The binder covers the outer face of one helix, and the start of the loop that follows it, on a four-helix bundle protein from the Bacillus cereus group. This surface mixes small and hydrophobic side chains with a few charged ones. The binder is a 113-residue nanobody, and both chains are numbered sequentially, without an antibody numbering scheme. All structures and outcomes here are computed predictions, not assay results.

Target sequence: MIDVKDPVFISYCESLIDKTYKILPLYEEKNVGLASNIESLVIEVFGLHRVIDKLRLSAEYVTLVSTLKALEIYIKEDVISHREIKREVFKCIGLIKKIREVAMQSGE

Starting binder: DVQLQASGGGSVQAGGSLRLSCVASQNVSDLDYTGWYRQVPGSQRERVALIILNVPFYAGSVEGRFTISRDNAKNSIYLQMNNLKPEDSAVYYCRANLGGTYWGQGTQVTVSS

This is the structural model for those sequences.
């Protein structure tokens, strides 16, 4: 079990921000792999609660997972506008940044 | 398999309210996610609201007017519909996901001017 304070987890959050940003260009180019990309990201991020101690207690984490899952559903059903997907992607990035900030504060 | 029973539809004048209910055969806390969809004849079924990990999501056309909720003790999912408009008229279906997708039988909502 890895603690949320672990420097590996903090560094991982930056990788996760990058993967989340990449949703937008994939959507704009109408990439057929976008839904699968988001599905993989959902599986990856949800799986963290089994490895990172106390992560499931974070409201930001729960909201992040649920929002990514909602995006997967919206993309699979082809019913999300460009404005809506930008809003949700930036929301996810903000949540990841908040999770990282809390973890960094604990390391002081 | 998840069995879903939807109810609560009816006729109402614009500005009115209705509450839809959906009873699940599985414990609703065990579902991957759940929600409400609606369909007008000749159109594709459209998403109205979802609950994913206790977080609600709404279609833009209903945000602020509709509220999705669940009651784990009653294995039920609800859609409170306020300030109803004629364009809300549709057959409403509850949905549940647990490894696969399951649909309830529809319940008709009719909103007159």
């Amino acid at each position: 079990m890895i603690d949320v304070k672990d420097p590996v987890f903090i560094s991982y959050c930056e990788s996760l921000i990058d993967k989340t940003y990449k949703i937008l260009p994939l959507y704009e180019e109408k990439n057929v792999g976008l839904a699968s990309n988001i599905e993989s990201l959902v599986i990856e991020v949800f799986g963290l609660h089994r490895v990172i101690d106390k992560l499931r207690l974070s409201a930001e984490y729960v909201t992040l997972v649920s929002t990514l899952k909602a995006l997967e559903i919206y993309i699979k059903e082809d019913v999300i506008s460009h404005r809506e997907i930008k809003r949700e992607v930036f929301k996810c990035i903000g949540l990841i940044k908040k999770i990282r900030e809390v973890a960094m504060q604990s390391g002081e | 398999d998840v069995q879903l029973q939807a109810s609560g539809g009816g006729s109402v004048q614009a500005g009115g309210s209705l509450r839809l209910s959906c009873v699940a055969s599985q414990n609703v806390s065990d579902l991957d996610y759940t929600g409400w969809y609606r369909q007008v004849p000749g159109s594709q079924r459209e998403r109205v609201a979802l609950i994913i990990l206790n977080v609600p999501f709404y279609a833009g056309s209903v945000e602020g007017r509709f509220t999705i909720s669940r009651d784990n003790a009653k294995n039920s999912i609800y859609l409170q519909m306020n300030n109803l408009k004629p364009e809300d008229s549709a057959v409403y279906y509850c949905r549940a996901n647990l490894g696969g997708t399951y649909w309830g039988q529809g319940t008709q909502v009719t909103v007159s001017s």

In the starting model, the binder's CDR2 residues L50, I52, L53, V55 and F57 lie along the target helix from V65 to I73, and Y33 in CDR1 meets target K69 and I73. Further along, framework R47 rests against target Y74, while framework Y37 and CDR3 R95 engage target E77. This design is the first baseline, and a mutant that improves on the baseline replaces it.

With I52L, the complex is predicted to be far more loosely bound. Binder I52 sits against target S66, K69 and A70, whereas the leucine mutant cannot be placed reliably on the target. The two side chains have the same size but branch at different carbons, which suggests that shape matters here.

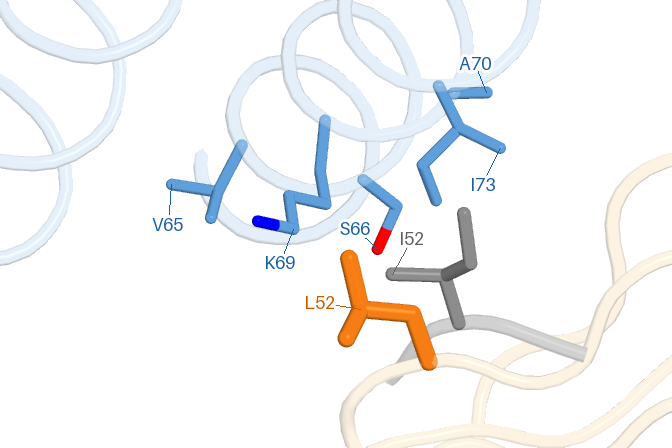
I52L beside target V65, S66, K69, A70 and I73, with the old side chain gray, the new one orange and target residues blue. Each close-up shows one of several predicted models, with close polar atoms joined by dashes; only those that persist from model to model count as bonds in the text.

Following I52E, the binder is expected to bind much less tightly. The isoleucine's contacts with target S66, K69 and A70 give way to an uncertain pose. Glutamate could in principle pair with K69, but burying a charge beside A70 probably costs more than that would return.

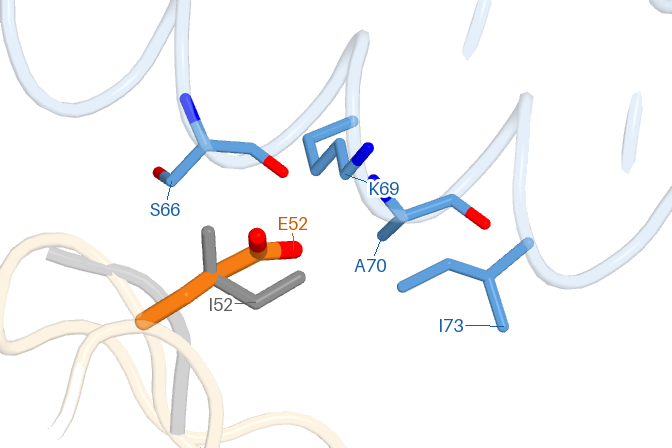
I52E laid onto the earlier design's pose, with target S66, K69, A70 and I73.

The R95S form grips the target far less tightly in the model. Binder R95 makes a salt bridge with target E77, and serine has neither the charge nor the reach to replace it. The mutant has no dependable pose, consistent with this pair helping to anchor the complex.

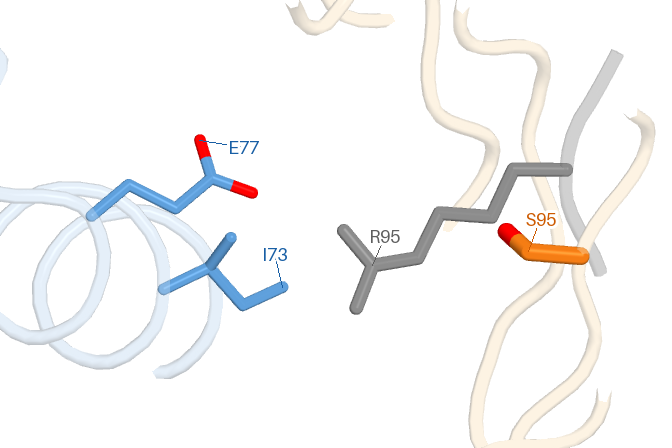
R95S with target I73 and E77.

One would expect the L50H mutant to bind much more weakly than the baseline. Binder L50 lies against target I73, a match of aliphatic side chains. A flat, polar imidazole is likely a poor substitute, and no clear binding arrangement emerges.

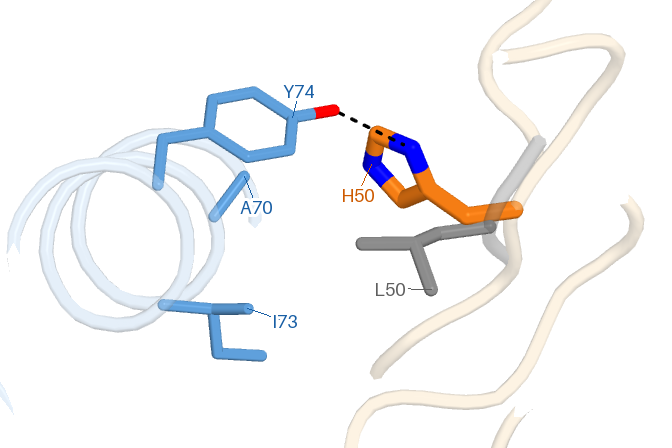
L50H with target A70, I73 and Y74.

The S29D/Y33W/N54G mutant looks like a far better binder in the prediction and becomes the baseline. Binder W33 meets target K69 and I73 as the tyrosine did, but with a broader ring. Positions 29 and 54 make no lasting contact before or after. Binder D30 and L31 now reach target F46 on a neighbouring helix, extending the interface. This mutant alone cannot divide the credit among its substitutions.

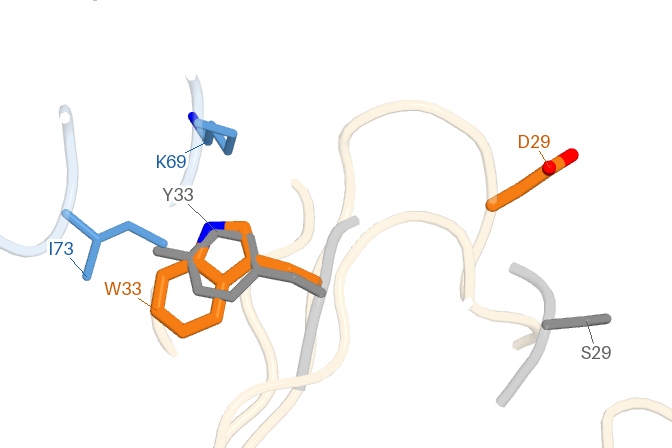
Y33W and S29D with target K69 and I73.

With W33Y, the modelled complex seems more loosely bound. Both rings contact target K69 and I73, so the partners do not change. This reversion isolates a contribution from tryptophan, which plausibly covers more of I73 and of the hydrocarbon stem of K69.

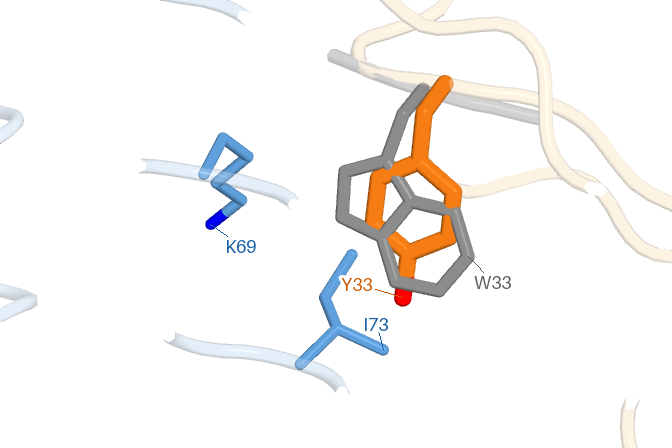
W33Y with target K69 and I73.

Following I52V, binding is predicted to be much less tight. Valine keeps target S66 and K69 and adds a backbone hydrogen bond to S66, but it loses A70. Binder D30 and L31 also leave target F46, and a baseline salt bridge from binder R47 to target E77 disappears. Removing one methyl group may be enough to change how the whole nanobody sits.

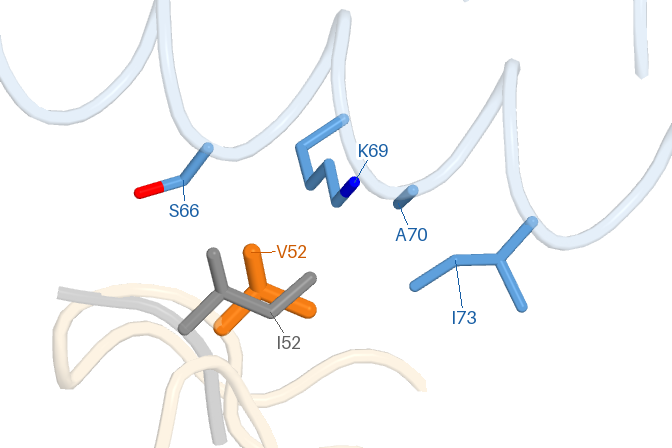
I52V with target S66, K69, A70 and I73.

The I52L form of the current baseline is computed to grip the target far less tightly. As in the starting design, the contacts with target S66, K69 and A70 are replaced by an unresolved pose. The broader interface apparently cannot make up for a differently branched side chain.

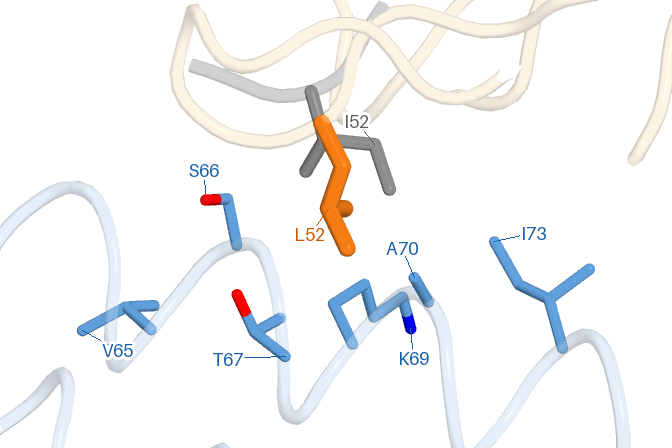
I52L laid onto the earlier design's pose, with target V65, S66, T67, K69, A70 and I73.

One would expect L31F/W33Y/N97S to bind much more weakly than the baseline. Binder L31 contacts target V42 and F46, but F31 finds no stable partner. Y33 keeps target K69 and I73, and position 97 stays out of contact. Binder I52 gains a backbone hydrogen bond to target S66, while the D30 contact with F46 and the R47 bridge to E77 are lost. W33Y is unfavorable alone, but the shares of the other substitutions are not separated here.

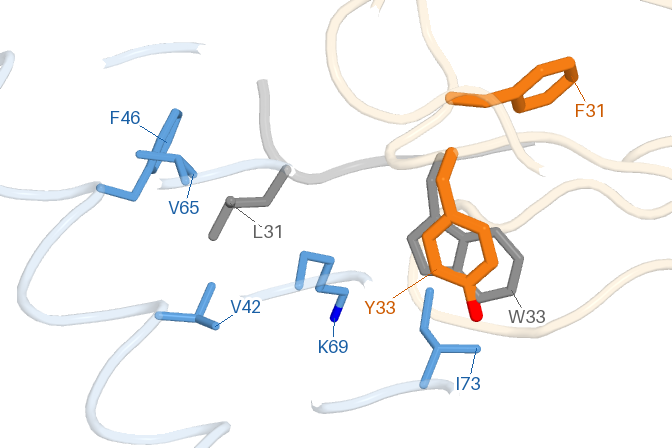
W33Y and L31F with target V42, F46, V65, K69 and I73.

The L31S/I52N/V55A mutant looks like a far worse binder in the model, which cannot settle on a placement. It shrinks the side chain facing target V42 and F46, puts an amide against S66, K69 and A70, and trims the valine beside S66. Lost hydrophobic contact is a likely cause, though no single substitution can be blamed.

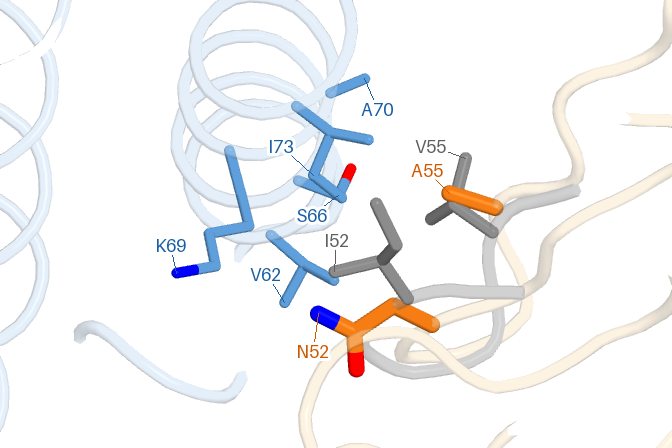
I52N and V55A laid onto the earlier design's pose, with target V62, S66, K69, A70 and I73.

With D30T/I52E/V55Q, the complex is predicted to be far more loosely bound. The baseline residues contact target F46 and the patch around S66, and the mutant's pose is too uncertain to show what replaces them. I52E was damaging alone in the starting design and may suffice to explain this result.

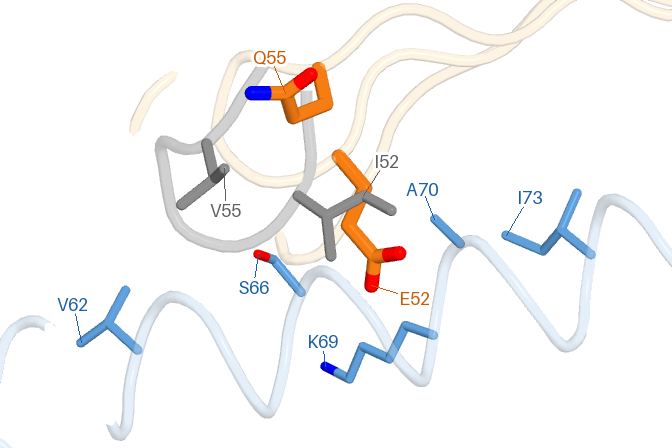
I52E and V55Q with target V62, S66, K69, A70 and I73.

Following L31F/W33Y/I52V, the binder is expected to bind much less tightly. The substitutions alter the residues facing target F46, I73 and A70 together, and no reliable pose remains. W33Y and I52V are each unfavorable alone, so their costs may add up.

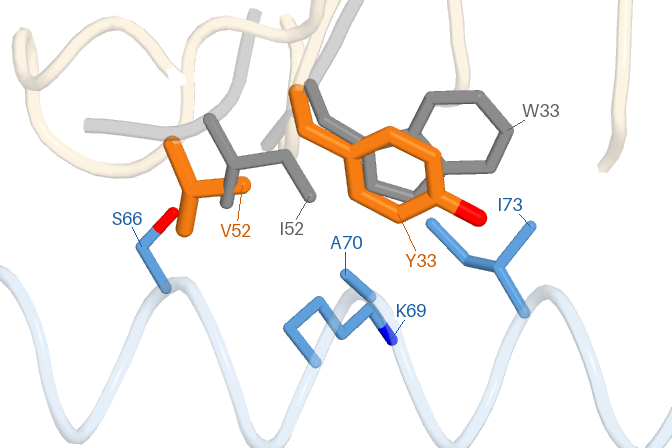
I52V and W33Y with target S66, K69, A70 and I73.

The D30N/V55G/F57H form is modelled to grip the target far less tightly. It removes the charge beside target F46, deletes the side chain at S66, and changes the ring lying over S66, T67 and A70. Without a trustworthy pose, the contacts cannot show which change is responsible.

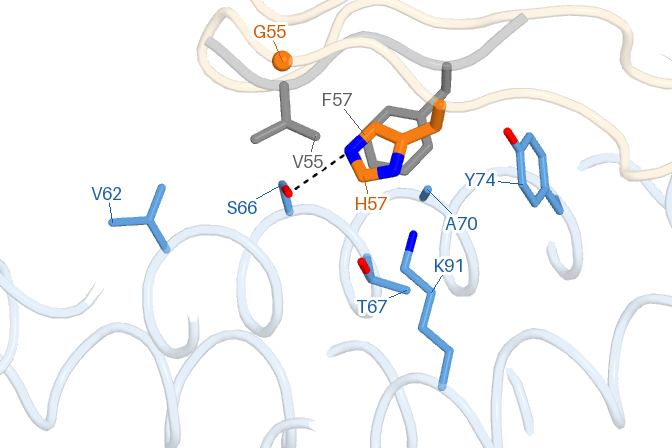
F57H and V55G with target V62, S66, T67, A70, Y74 and K91.

One would expect L31F alone to bind more weakly than the baseline. Leucine's contacts with target V42 and F46 vanish and phenylalanine forms no lasting ones. Binder D30 also leaves F46, and the R47 bridge to target E77 is lost. The larger, rigid ring probably does not fit where leucine does.

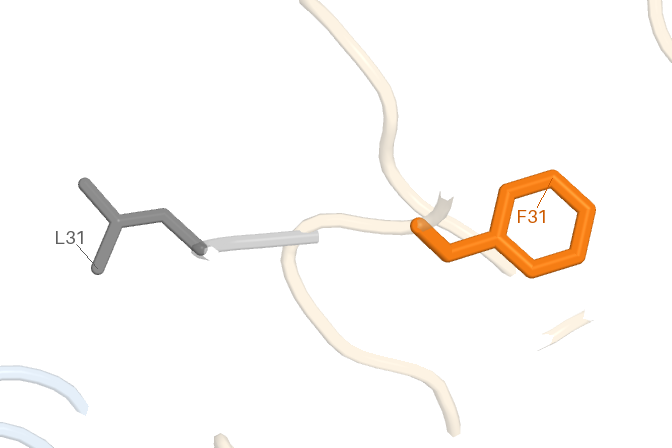
L31F with the old binder laid onto the new pose and no target residue close enough to draw.

The L50Q mutant looks like a far worse binder by prediction. The leucine contact with target I73 gives way to an ill-defined pose. Glutamine is flexible where histidine is rigid, yet both fare badly, pointing to a need for a nonpolar side chain here.

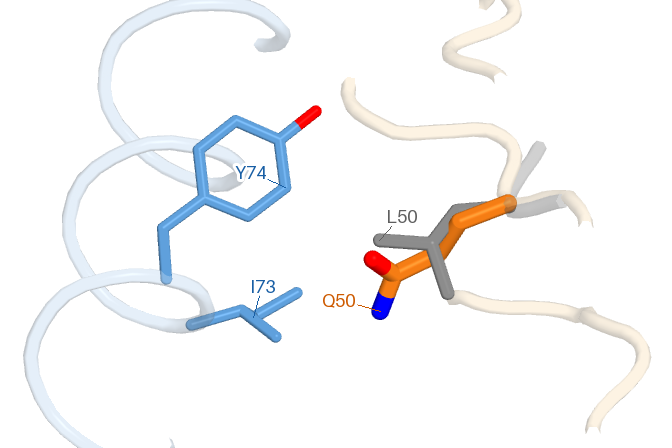
L50Q laid onto the earlier design's pose, with target I73 and Y74.

With D30N, the modelled complex seems more tightly bound, and this mutant becomes the baseline. Binder D30 rests against target F46, whereas N30 only grazes it, so added contact does not explain the gain. A neutral amide may be easier to accommodate near an aromatic ring than a carboxylate.

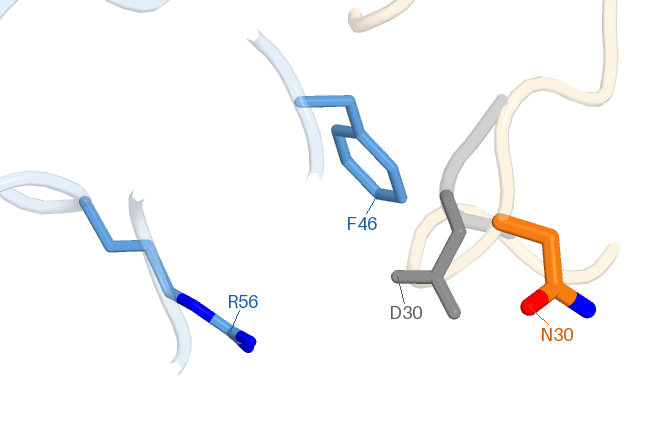
D30N with target F46 and R56.

Following D29S, the binder is predicted to bind less tightly. Neither residue at position 29 stays in touch with the target, although the R47 salt bridge to target E77 disappears. The reversion supports keeping aspartate, perhaps for an indirect effect on CDR1, but the local contacts offer no explanation.

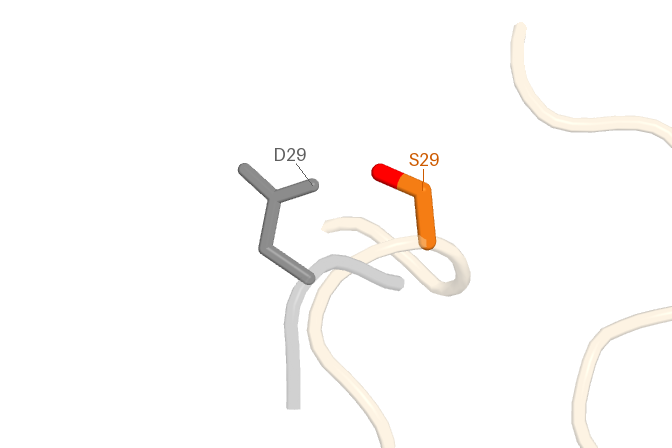
D29S with the old binder laid onto the new pose and no target residue close enough to draw.

The F57H form is computed to grip the target more tightly and is carried forward. Histidine keeps the phenylalanine's contacts with target S66, T67 and A70 and adds a hydrogen bond to S66. A polar ring plausibly suits this hydroxyl-bearing patch, and the gain comes despite loss of the R47 bridge to target E77.

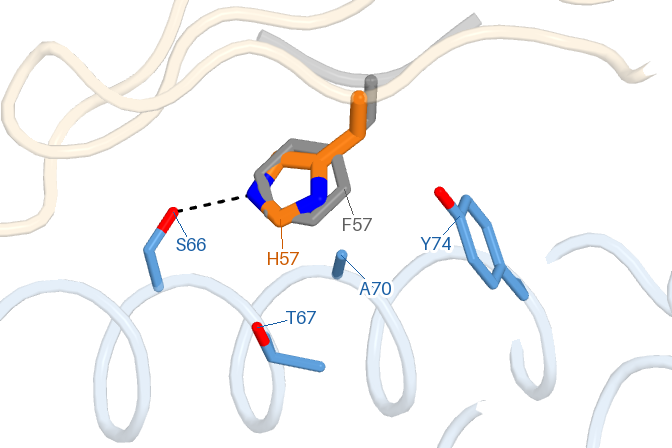
F57H with target S66, T67, A70 and Y74.

The best design overall carries S29D/D30N/Y33W/N54G/F57H. It has a confidently modelled interface and is predicted to bind far better than the start. It differs from the poorly performing D30N/V55G/F57H mutant only at position 55, which singles out V55G as the damaging substitution there. N54G is never tested alone, so its contribution is unknown.

Final binder: DVQLQASGGGSVQAGGSLRLSCVASQNVDNLDWTGWYRQVPGSQRERVALIILGVPHYAGSVEGRFTISRDNAKNSIYLQMNNLKPEDSAVYYCRANLGGTYWGQGTQVTVSS

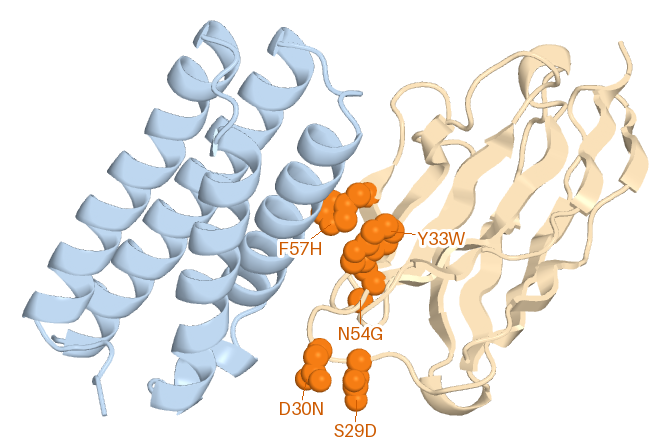
The final complex, with the target pale blue, the binder pale orange and side chains that differ from the start shown as orange spheres.

The predictions favor a closely fitted, mostly hydrophobic cover for the target helix, with polar partners at specific points. Binder position 52 needs isoleucine against target S66, K69 and A70, since leucine, valine and glutamate all fare much worse. Target I73 is best served by leucine at 50 and tryptophan at 33. Position 55 should keep its valine against target T63 and S66, next to L53, which covers V62 and V65 but is not varied. Target F46 favors leucine over phenylalanine at 31, with neutral asparagine at 30 and aspartate retained at 29.

For the polar contacts, the models favor histidine at 57, hydrogen bonded to target S66, and arginine at 95, paired with target E77 alongside the hydrogen bond from the unvaried Y37. The additional bridge from binder R47 appears dispensable. The changes to avoid are polar side chains at 50, a different shape or a charge at 52, glycine at 55 and loss of the arginine at 95.